# Nanobody edits at the strand face of a GyrI-like domain

A tryptophan lies among the β-strands of this binding site, with a glutamate nearby and aromatic helix residues to one side. The target is a GyrI-like small molecule binding domain-containing protein from the Terrabacteria group, and the binder is a nanobody.

Target sequence: MKDEVKAKELGLNILSIPEKEYVIVSLQGPIPKCIHEGWKYIISYFFPKEGYRHDESPDFEVYGDGDPNSEDYKMELWVPIVKE

Starting nanobody: EVQLVESGGGLVKPGGSLRLSCAASGFTFSDYVMAWFRQAPGKEREFVSAISVLGGTKYADSVKGRFTISRDNAKNSLYLQMNSLRAEDTAVYYCARARDRYVVLLRPGSYYWGQGTLVTVSS

Backbone model:
């Protein structure tokens, strides 16, 4: 917010200032195992490989329909990220 | 081959509404995160909205409360309802499919693109 006000005072274009970036990771399998495996993948592989870290903002889970104990159960992790 | 065909762009007065459509083919539409991006003249392509496989949505702050993304998997179609349009919404709007099925970033480099449809908001 303060950065946007400062940019406008200096006549800078703020229309293209990036919003909070997210990664969406699709998961399949029973809860909680698929959630644990998803976070392990993100922290141990995706973040180091792509040069990201957690933004410290809240992450979200999006749950699919159906039986959460099923091997076919689907959900998503929405993880706020910032480039290292 | 992945094909994304946008339609519904046009000229509209400030405060007006438009509904953009995107017809998708060449892939299993329901398996992918879909998004809208836009590019104003002289600007870089910027994120507008995304809708995930499970129906989660994200909006750029500049369009929250005015734009609604939706999908119809039976029709292989993505939509963007744009209300309360402003001059700064003038841009070419692009339908986009995430490149990766399972790990999706909300940035331009992570998508396949359509050809775009022009939206002009002007008195």
């Amino acid at each position: 917010m303060k950065d946007e006000v400062k940019a406008k005072e200096l006549g800078l274009n703020i229309l293209s200032i990036p919003e909070k970036e997210y990664v969406i990771v699709s998961l399949q399998g029973p809860i909680p195992k698929c959630i644990h495996e998803g976070w392990k993948y993100i922290i141990s592989y995706f973040f180091p490989k792509e040069g990201y870290r957690h933004d410290e903002s809240p992450d979200f889970e999006v749950y699919g329909d159906g039986d959460p104990n099923s091997e076919d159960y689907k959900m998503e992790l929405w993880v706020p990220i910032v480039k290292e | 081959e992945v094909q994304l065909v946008e339609s519904g762009g046009g000229l509209v007065k400030p405060g007006g509404s438009l509904r953009l459509s995107c017809a998708a083919s060449g892939f299993t539409f329901s398996d992918y995160v879909m998004a809208w991006f836009r590019q104003a003249p002289g600007k870089e392509r910027e994120f507008v909205s995304a809708i995930s496989v499970l129906g989660g949505t994200k909006y750029a702050d500049s369009v929250k409360g005015r734009f609604t993304i939706s999908r119809d998997n039976a029709k292989n179609s993505l939509y963007l309802q744009m209300n309360s349009l402003r001059a700064e919404d003038t841009a070419v709007y692009y339908c986009a499919r995430a490149r990766d099925r399972y790990v999706v970033l909300l940035r331009p480099g992570s998508y396949y693109w359509g050809q775009g449809t022009l939206v002009t908001v002007s008195s």

All structures and effects are computed rather than measured, with each effect resting on how a structure prediction model scores the interface. Numbering is sequential along each chain and follows no antibody scheme. Each round is compared with the parent sequence, meaning the best design so far.

## CDR2 and the CDR3 backbone

Round 1 puts isoleucine in place of Leu54, a CDR2 residue that rests against target Val62, Gly64, Met75 and Glu76 and hydrogen-bonds to Glu76 through its backbone. For this variant, the predicted strength of binding shrinks. No reliable pose emerges, though branching near the backbone may fit this surface poorly.

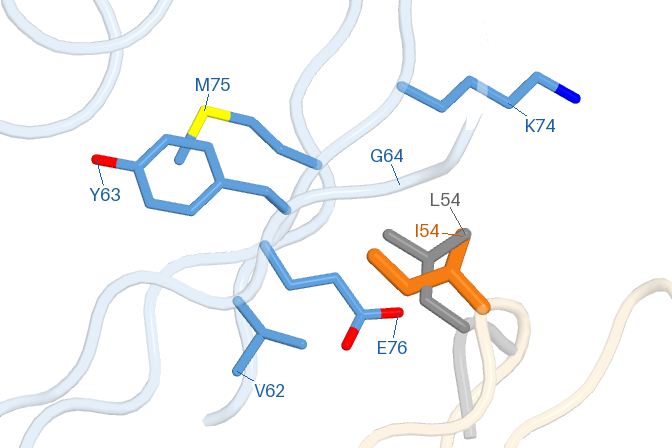
Isoleucine (orange) in place of binder Leu54 (gray), with target residues including Val62, Met75 and Glu76 (blue). Each close-up shows one of several predicted models, with close polar atoms joined by dashes; the description keeps to bonds found in a majority of the models.

Round 2 puts threonine in place of CDR3 Tyr102, whose backbone pairs with that of target Ser26. The variant is predicted to bind much like the parent sequence, which is retained. The pairing survives, and binder Arg101 gains a backbone hydrogen bond to Ser26, perhaps offsetting one lost between binder Leu106 and target Tyr22.

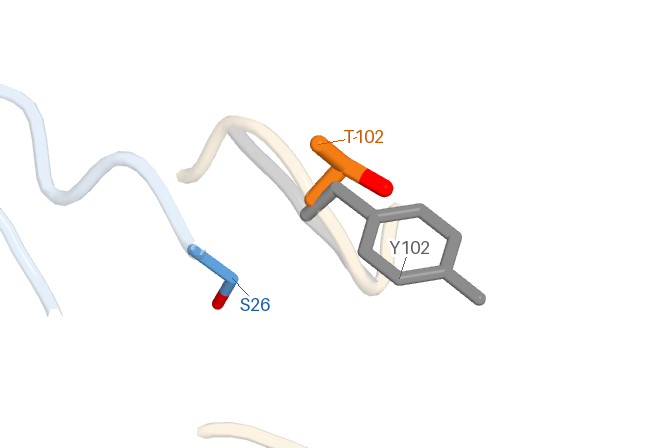
Threonine in place of binder Tyr102, with target Ser26.

Round 3 puts arginine in place of CDR2 Ser52, which hydrogen-bonds to target Glu76 and lies against Trp78. With this edit, modelled binding comes out far weaker than for the parent sequence. The binder cannot be placed confidently; arginine is probably too large here, despite a charge that complements the glutamate.

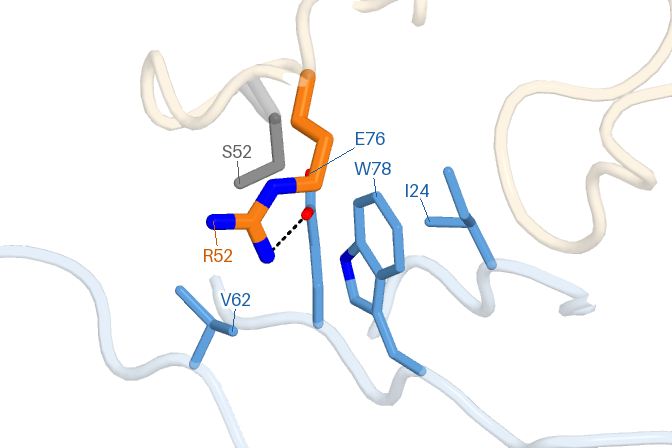
Arginine in place of binder Ser52, with target Ile24, Val62, Glu76 and Trp78.

Round 4 tests valine in place of binder Tyr102, the backbone partner of target Ser26. The edit neither helps nor hurts computed binding and is set aside. The pairing persists and binder Arg101 again bonds to Ser26, suggesting that position 102 contributes mainly its backbone in this pose.

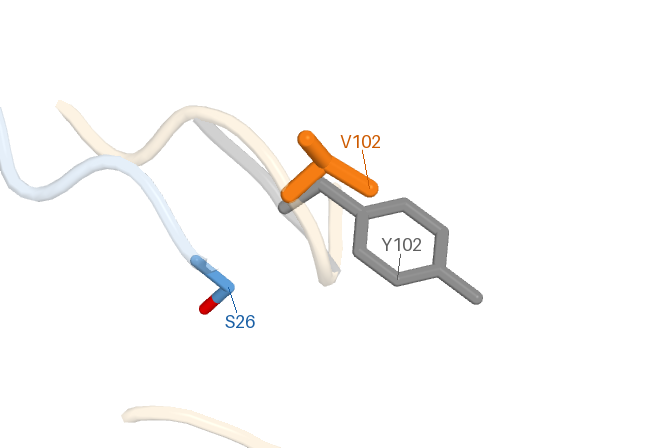
Valine in place of binder Tyr102, with target Ser26.

Round 5 puts serine in place of binder Leu54, which covers the target patch around Val62 and Met75. The predicted affinity falls. There is no dependable pose to inspect, but a small polar side chain would plausibly give up leucine's nonpolar packing.

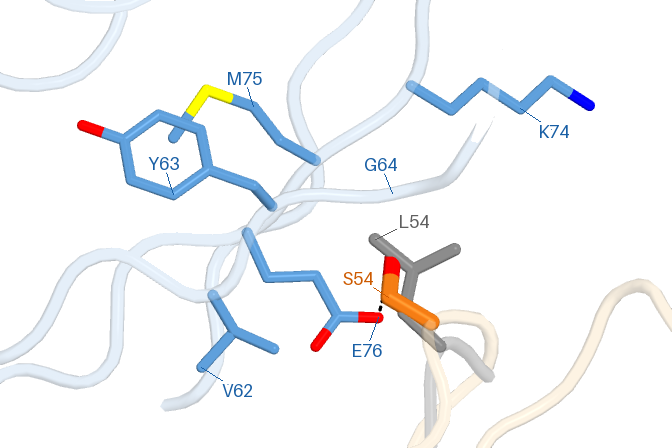
Serine in place of binder Leu54, with target Val62, Gly64, Met75 and Glu76.

## CDR3 along the strand edge

Round 6 puts threonine in place of binder Leu106, which leans on target Tyr22 and pairs with its backbone. For this variant, the predicted strength of binding grows, and it becomes the parent sequence. Thr106 packs against target Glu21 and hydrogen-bonds to it through both backbone and side chain, so the new hydroxyl may explain the gain.

The pose also shifts, moving the strand pairing by one residue. Binder Arg101, Val103 and Leu105 now pair with target Ser26, Ile24 and Tyr22, respectively. Target Lys74 gains a salt bridge with binder Asp31 and packing from Leu54. Binder Val33 leaves target Ile24, and binder Asp61 loses its hydrogen bond to target Glu19.

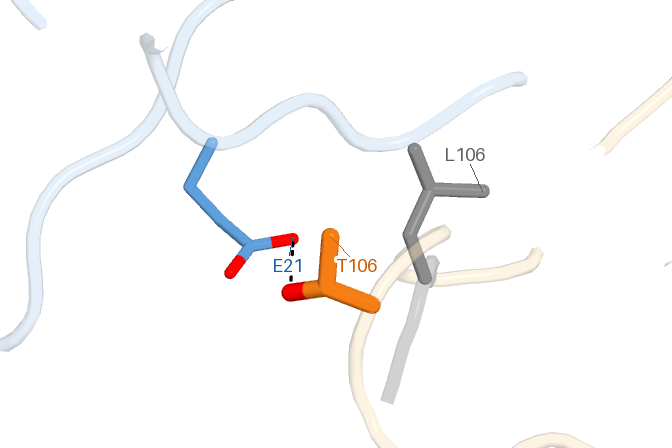
Threonine in place of binder Leu106, with target Glu21 and the earlier binder superimposed on the new pose.

Round 7 puts glycine in place of binder Val104, which now nestles among target Glu21, Val23, Phe46, Tyr52 and Ile81. The variant is expected to bind far more loosely. Gly104 pairs with the backbone of target Ile24, but the packing disappears and binder Thr106 loses its backbone bond and packing with Glu21. Emptying this largely hydrophobic pocket is the likely cost.

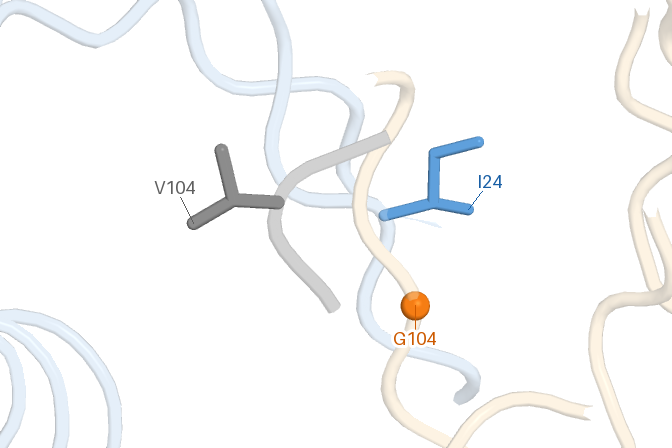
Glycine in place of binder Val104, with target Ile24 and the earlier binder superimposed on the new pose.

Round 8 puts tyrosine in place of binder Val104, in the same pocket. Predicted binding comes out far weaker than for the parent sequence. The ring touches target Phe46, Glu50, Tyr52 and Ile81 but misses Val23. Binder Arg107 gains contacts with target Glu21 and Tyr52, while Thr106 loses part of its hold on Glu21, suggesting that the bulk displaces the loop.

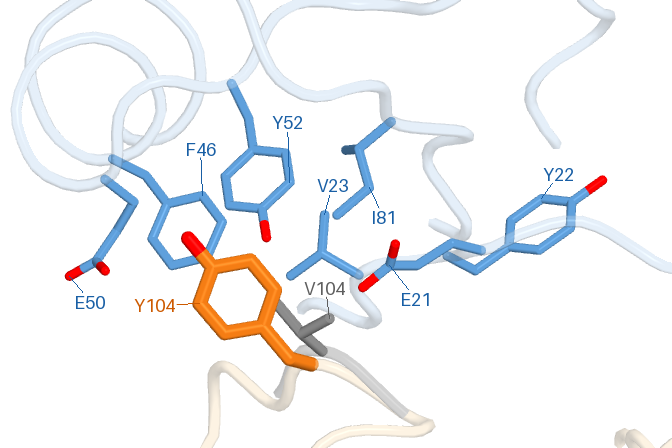
Tyrosine in place of binder Val104, with target Phe46, Glu50, Tyr52 and Ile81.

Round 9 tests tryptophan in place of Val104, the binder's occupant of that pocket. The edit greatly hurts computed binding. Tryptophan contacts target Glu21, Val23, Tyr52 and Ile81 and hydrogen-bonds to Glu21, but misses Phe46. Together, the variants suggest a pocket sized for something like valine.

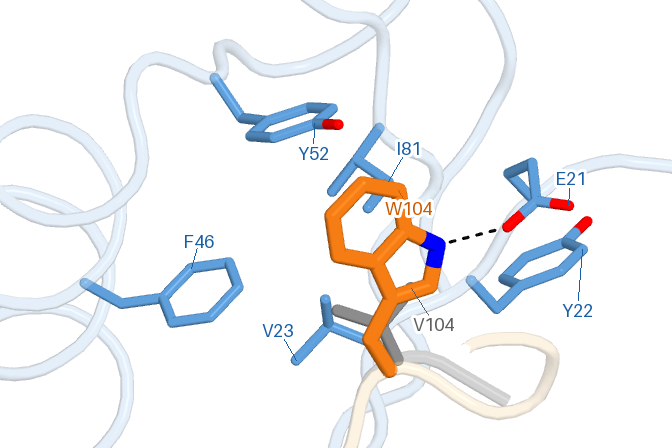
Tryptophan in place of binder Val104, with target Glu21, Val23, Phe46, Tyr52 and Ile81.

## CDR2 around target Glu76 and Trp78

Round 10 puts isoleucine in place of binder Val53, whose backbone hydrogen-bonds to target Glu76. The predicted affinity stays about where it was, and valine is kept. Isoleucine preserves the bond and adds packing against Glu76, which apparently contributes little.

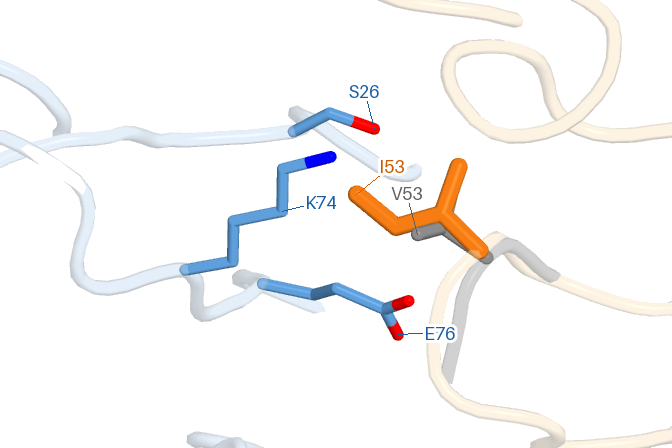
Isoleucine in place of binder Val53, with target Ser26, Lys74 and Glu76.

Round 11 puts aspartate in place of binder Gly56, which only grazes target Trp78. For this variant, the modelled strength of binding shrinks. Aspartate settles against Trp78 but sits near target Glu76, where charge repulsion is likely. Binder Tyr102 gains a hydrogen bond to target Lys49, while binder Thr106 loses its backbone bond and packing with target Glu21.

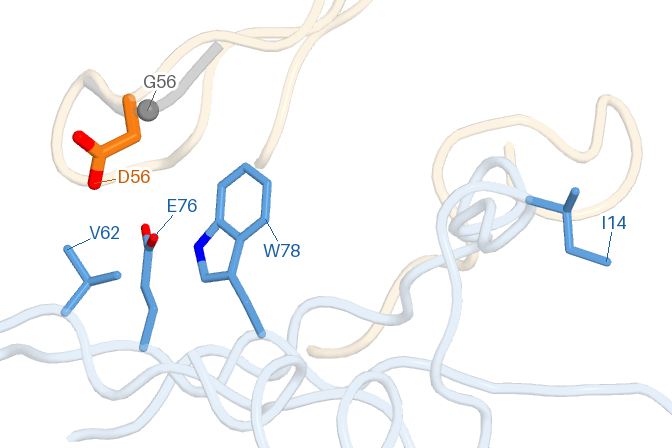
Aspartate in place of binder Gly56, with target Ile14, Val62, Glu76 and Trp78.

Round 12 puts tyrosine in place of binder Leu54, which now contacts target Val62, Gly64, Lys74, Met75 and Glu76. The variant is predicted to bind far more loosely. Tyrosine touches the same residues and bonds to the Lys74 backbone, but its own backbone no longer bonds to Glu76. As with isoleucine and serine, the result suggests that leucine's particular shape matters.

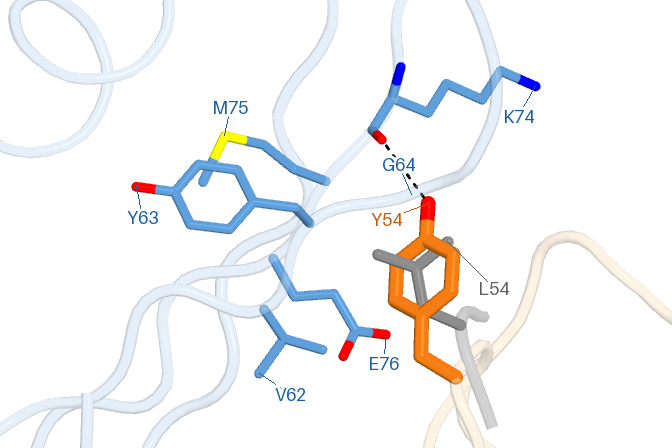
Tyrosine in place of binder Leu54, with target Val62, Lys74, Met75 and Glu76.

## CDR3 from target Tyr22 to Ser26

Round 13 puts methionine in place of binder Val103, the backbone partner of target Ile24. Computed binding comes out far weaker than for the parent sequence. Methionine reaches target Val25, Tyr41 and Phe46, but the pairing is lost, as are the binder's Val104 contact with target Val23 and Thr106 backbone bond to target Glu21. Despite some new contacts elsewhere, the longer side chain may pull the loop out of line.

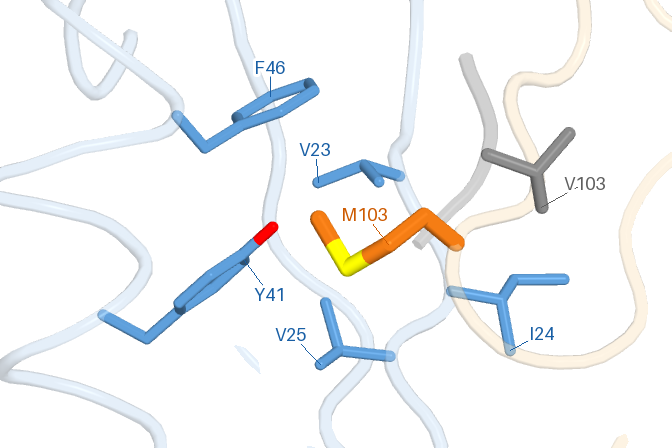
Methionine in place of binder Val103, with target Ile24, Val25, Tyr41 and Phe46.

Round 14 tests arginine in place of binder Leu105, which pairs with the backbone of target Tyr22 and rests on Ile24 and Trp78. The edit severely hurts predicted binding. No trustworthy pose results; a long, charged side chain probably suits this nonpolar surface poorly.

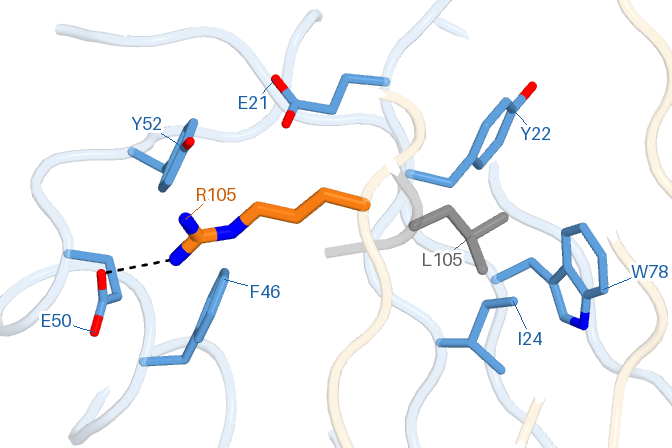
Arginine in place of binder Leu105, with target residues including Tyr22, Ile24 and Trp78.

Round 15 puts glutamine in place of binder Val103, whose main chain bonds to target Ile24. The expected affinity falls. That bond survives, and binder Lys58 and Tyr102 gain contacts with target Lys20 and Glu50, respectively. Binder Thr106, however, loses its backbone bond to target Glu21, as it does with methionine, so long side chains here may unsettle the rest of the loop.

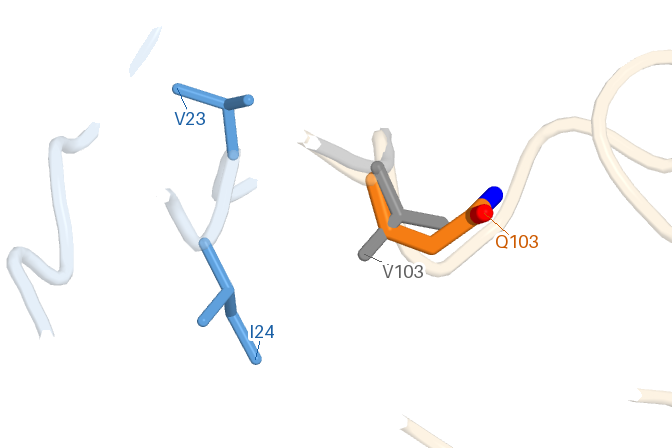
Glutamine in place of binder Val103, with target Val23 and Ile24.

Round 16 puts proline in place of binder Arg101, which pairs with the backbone of target Ser26. The predicted strength of binding persists at about the same level, and the edit is not kept. The pairing remains, presumably through the carbonyl, since proline has no amide hydrogen to donate.

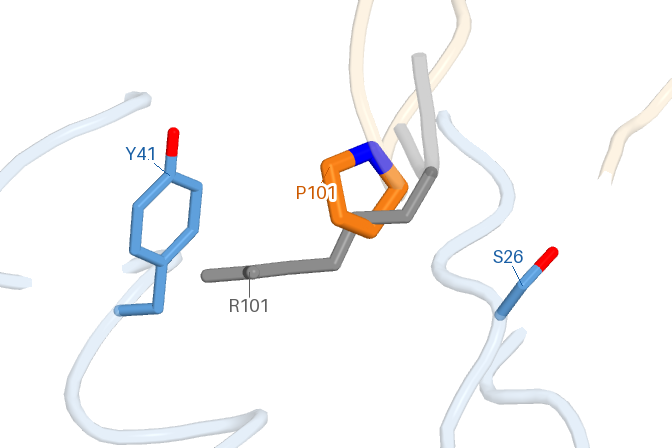
Proline in place of binder Arg101, with target Ser26 and Tyr41.

## The surface around target Tyr22 and Trp78

Round 17 puts tyrosine in place of CDR2 Thr57, which just brushes target Trp78. The variant is modelled to bind much like the parent sequence, which stands. Tyrosine makes only glancing contact with target Ile14, Leu15, Ile17 and Trp78, probably too little to matter.

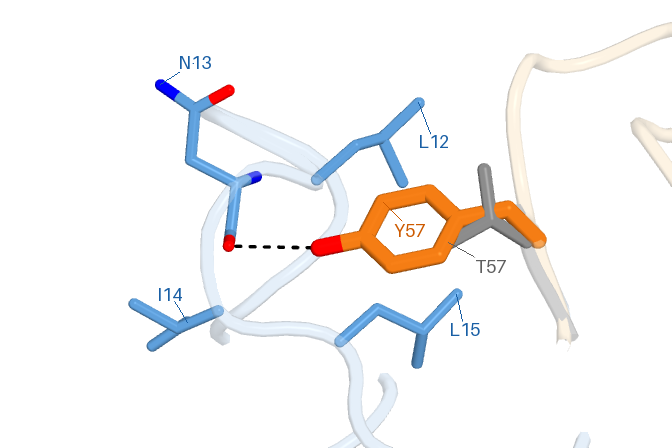
Tyrosine in place of binder Thr57, with target Leu12, Asn13, Ile14 and Leu15.

Round 18 puts valine in place of binder Leu105, which lies on target Ile24 and Trp78 and pairs with Tyr22. Predicted binding comes out stronger than for the parent sequence, and the edit is carried forward. Valine keeps the pairing, packs against Tyr22 and Ile24, and adds a backbone hydrogen bond to target Glu21. Binder Val33 regains target Ile24, while binder Val104 leaves target Val23. A compact, β-branched residue favors strand geometry and may seat the loop better.

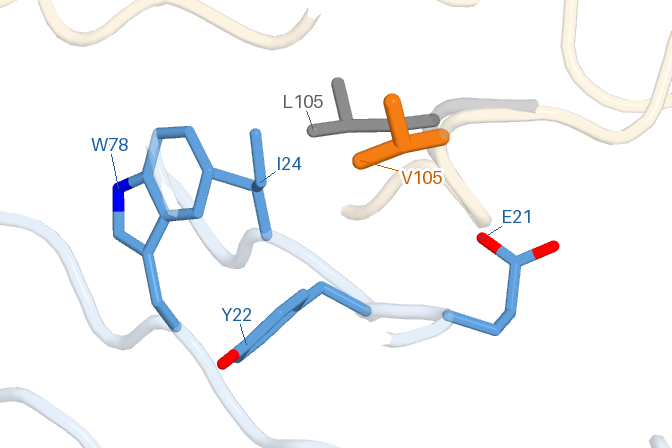
Valine in place of binder Leu105, with target Glu21, Tyr22, Ile24 and Trp78.

Round 19 tests asparagine in place of CDR2 Lys58, which forms a salt bridge with target Glu19 and hydrogen-bonds to the backbone of target Lys20. The edit hurts computed binding. Asparagine instead rests on target Trp78, and binder Val105 loses its bond to target Glu21. The shorter, neutral side chain probably cannot replace lysine's reach and charge.

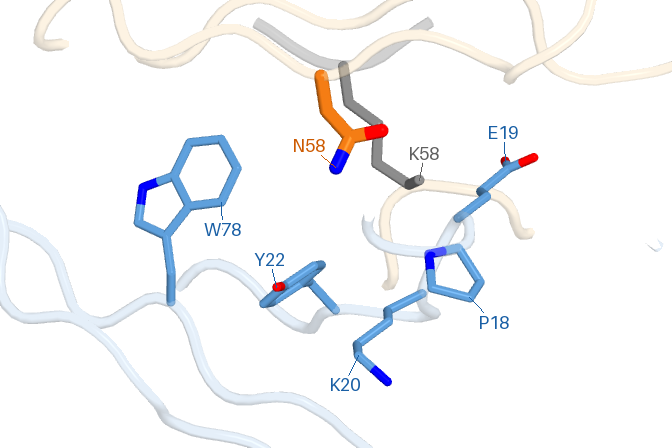
Asparagine in place of binder Lys58, with target Glu19, Lys20, Tyr22 and Trp78.

## The whole interface

The best design carries threonine in place of Leu106 and valine in place of Leu105. It is predicted to bind far better than the starting nanobody, with moderate confidence in the modelled interface.

Final nanobody: EVQLVESGGGLVKPGGSLRLSCAASGFTFSDYVMAWFRQAPGKEREFVSAISVLGGTKYADSVKGRFTISRDNAKNSLYLQMNSLRAEDTAVYYCARARDRYVVVTRPGSYYWGQGTLVTVSS

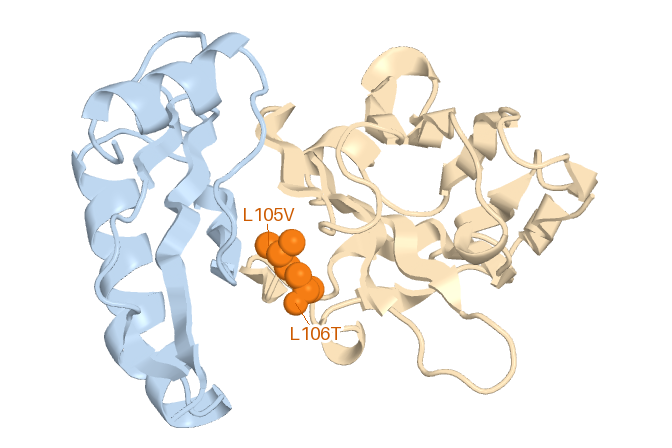
The final complex, with the target pale blue, the binder pale orange and the side chains that differ from the start as orange spheres.

The predictions favor a CDR3 that pairs as a strand with target Tyr22, Ile24 and Ser26. Valine is the best residue tried at binder positions 103 to 105, with Val104 filling the pocket by target Phe46, Tyr52 and Ile81. At binder position 106, threonine supplies a hydroxyl for target Glu21. Binder Tyr102 ends up against target Val23, Val25, Tyr41 and Phe46, so its tolerance of edits in the starting pose may no longer hold.

In CDR2, the predictions favor a small serine at 52, leucine at 54, backbone hydrogen bonds to target Glu76, and lysine at 58 to reach target Glu19. Binder positions 53, 57 and 101 each accept the one alternative tried. They disfavor arginine at 52 or 105, negative charge at 56, long side chains at 103, and either glycine or a large aromatic ring at 104.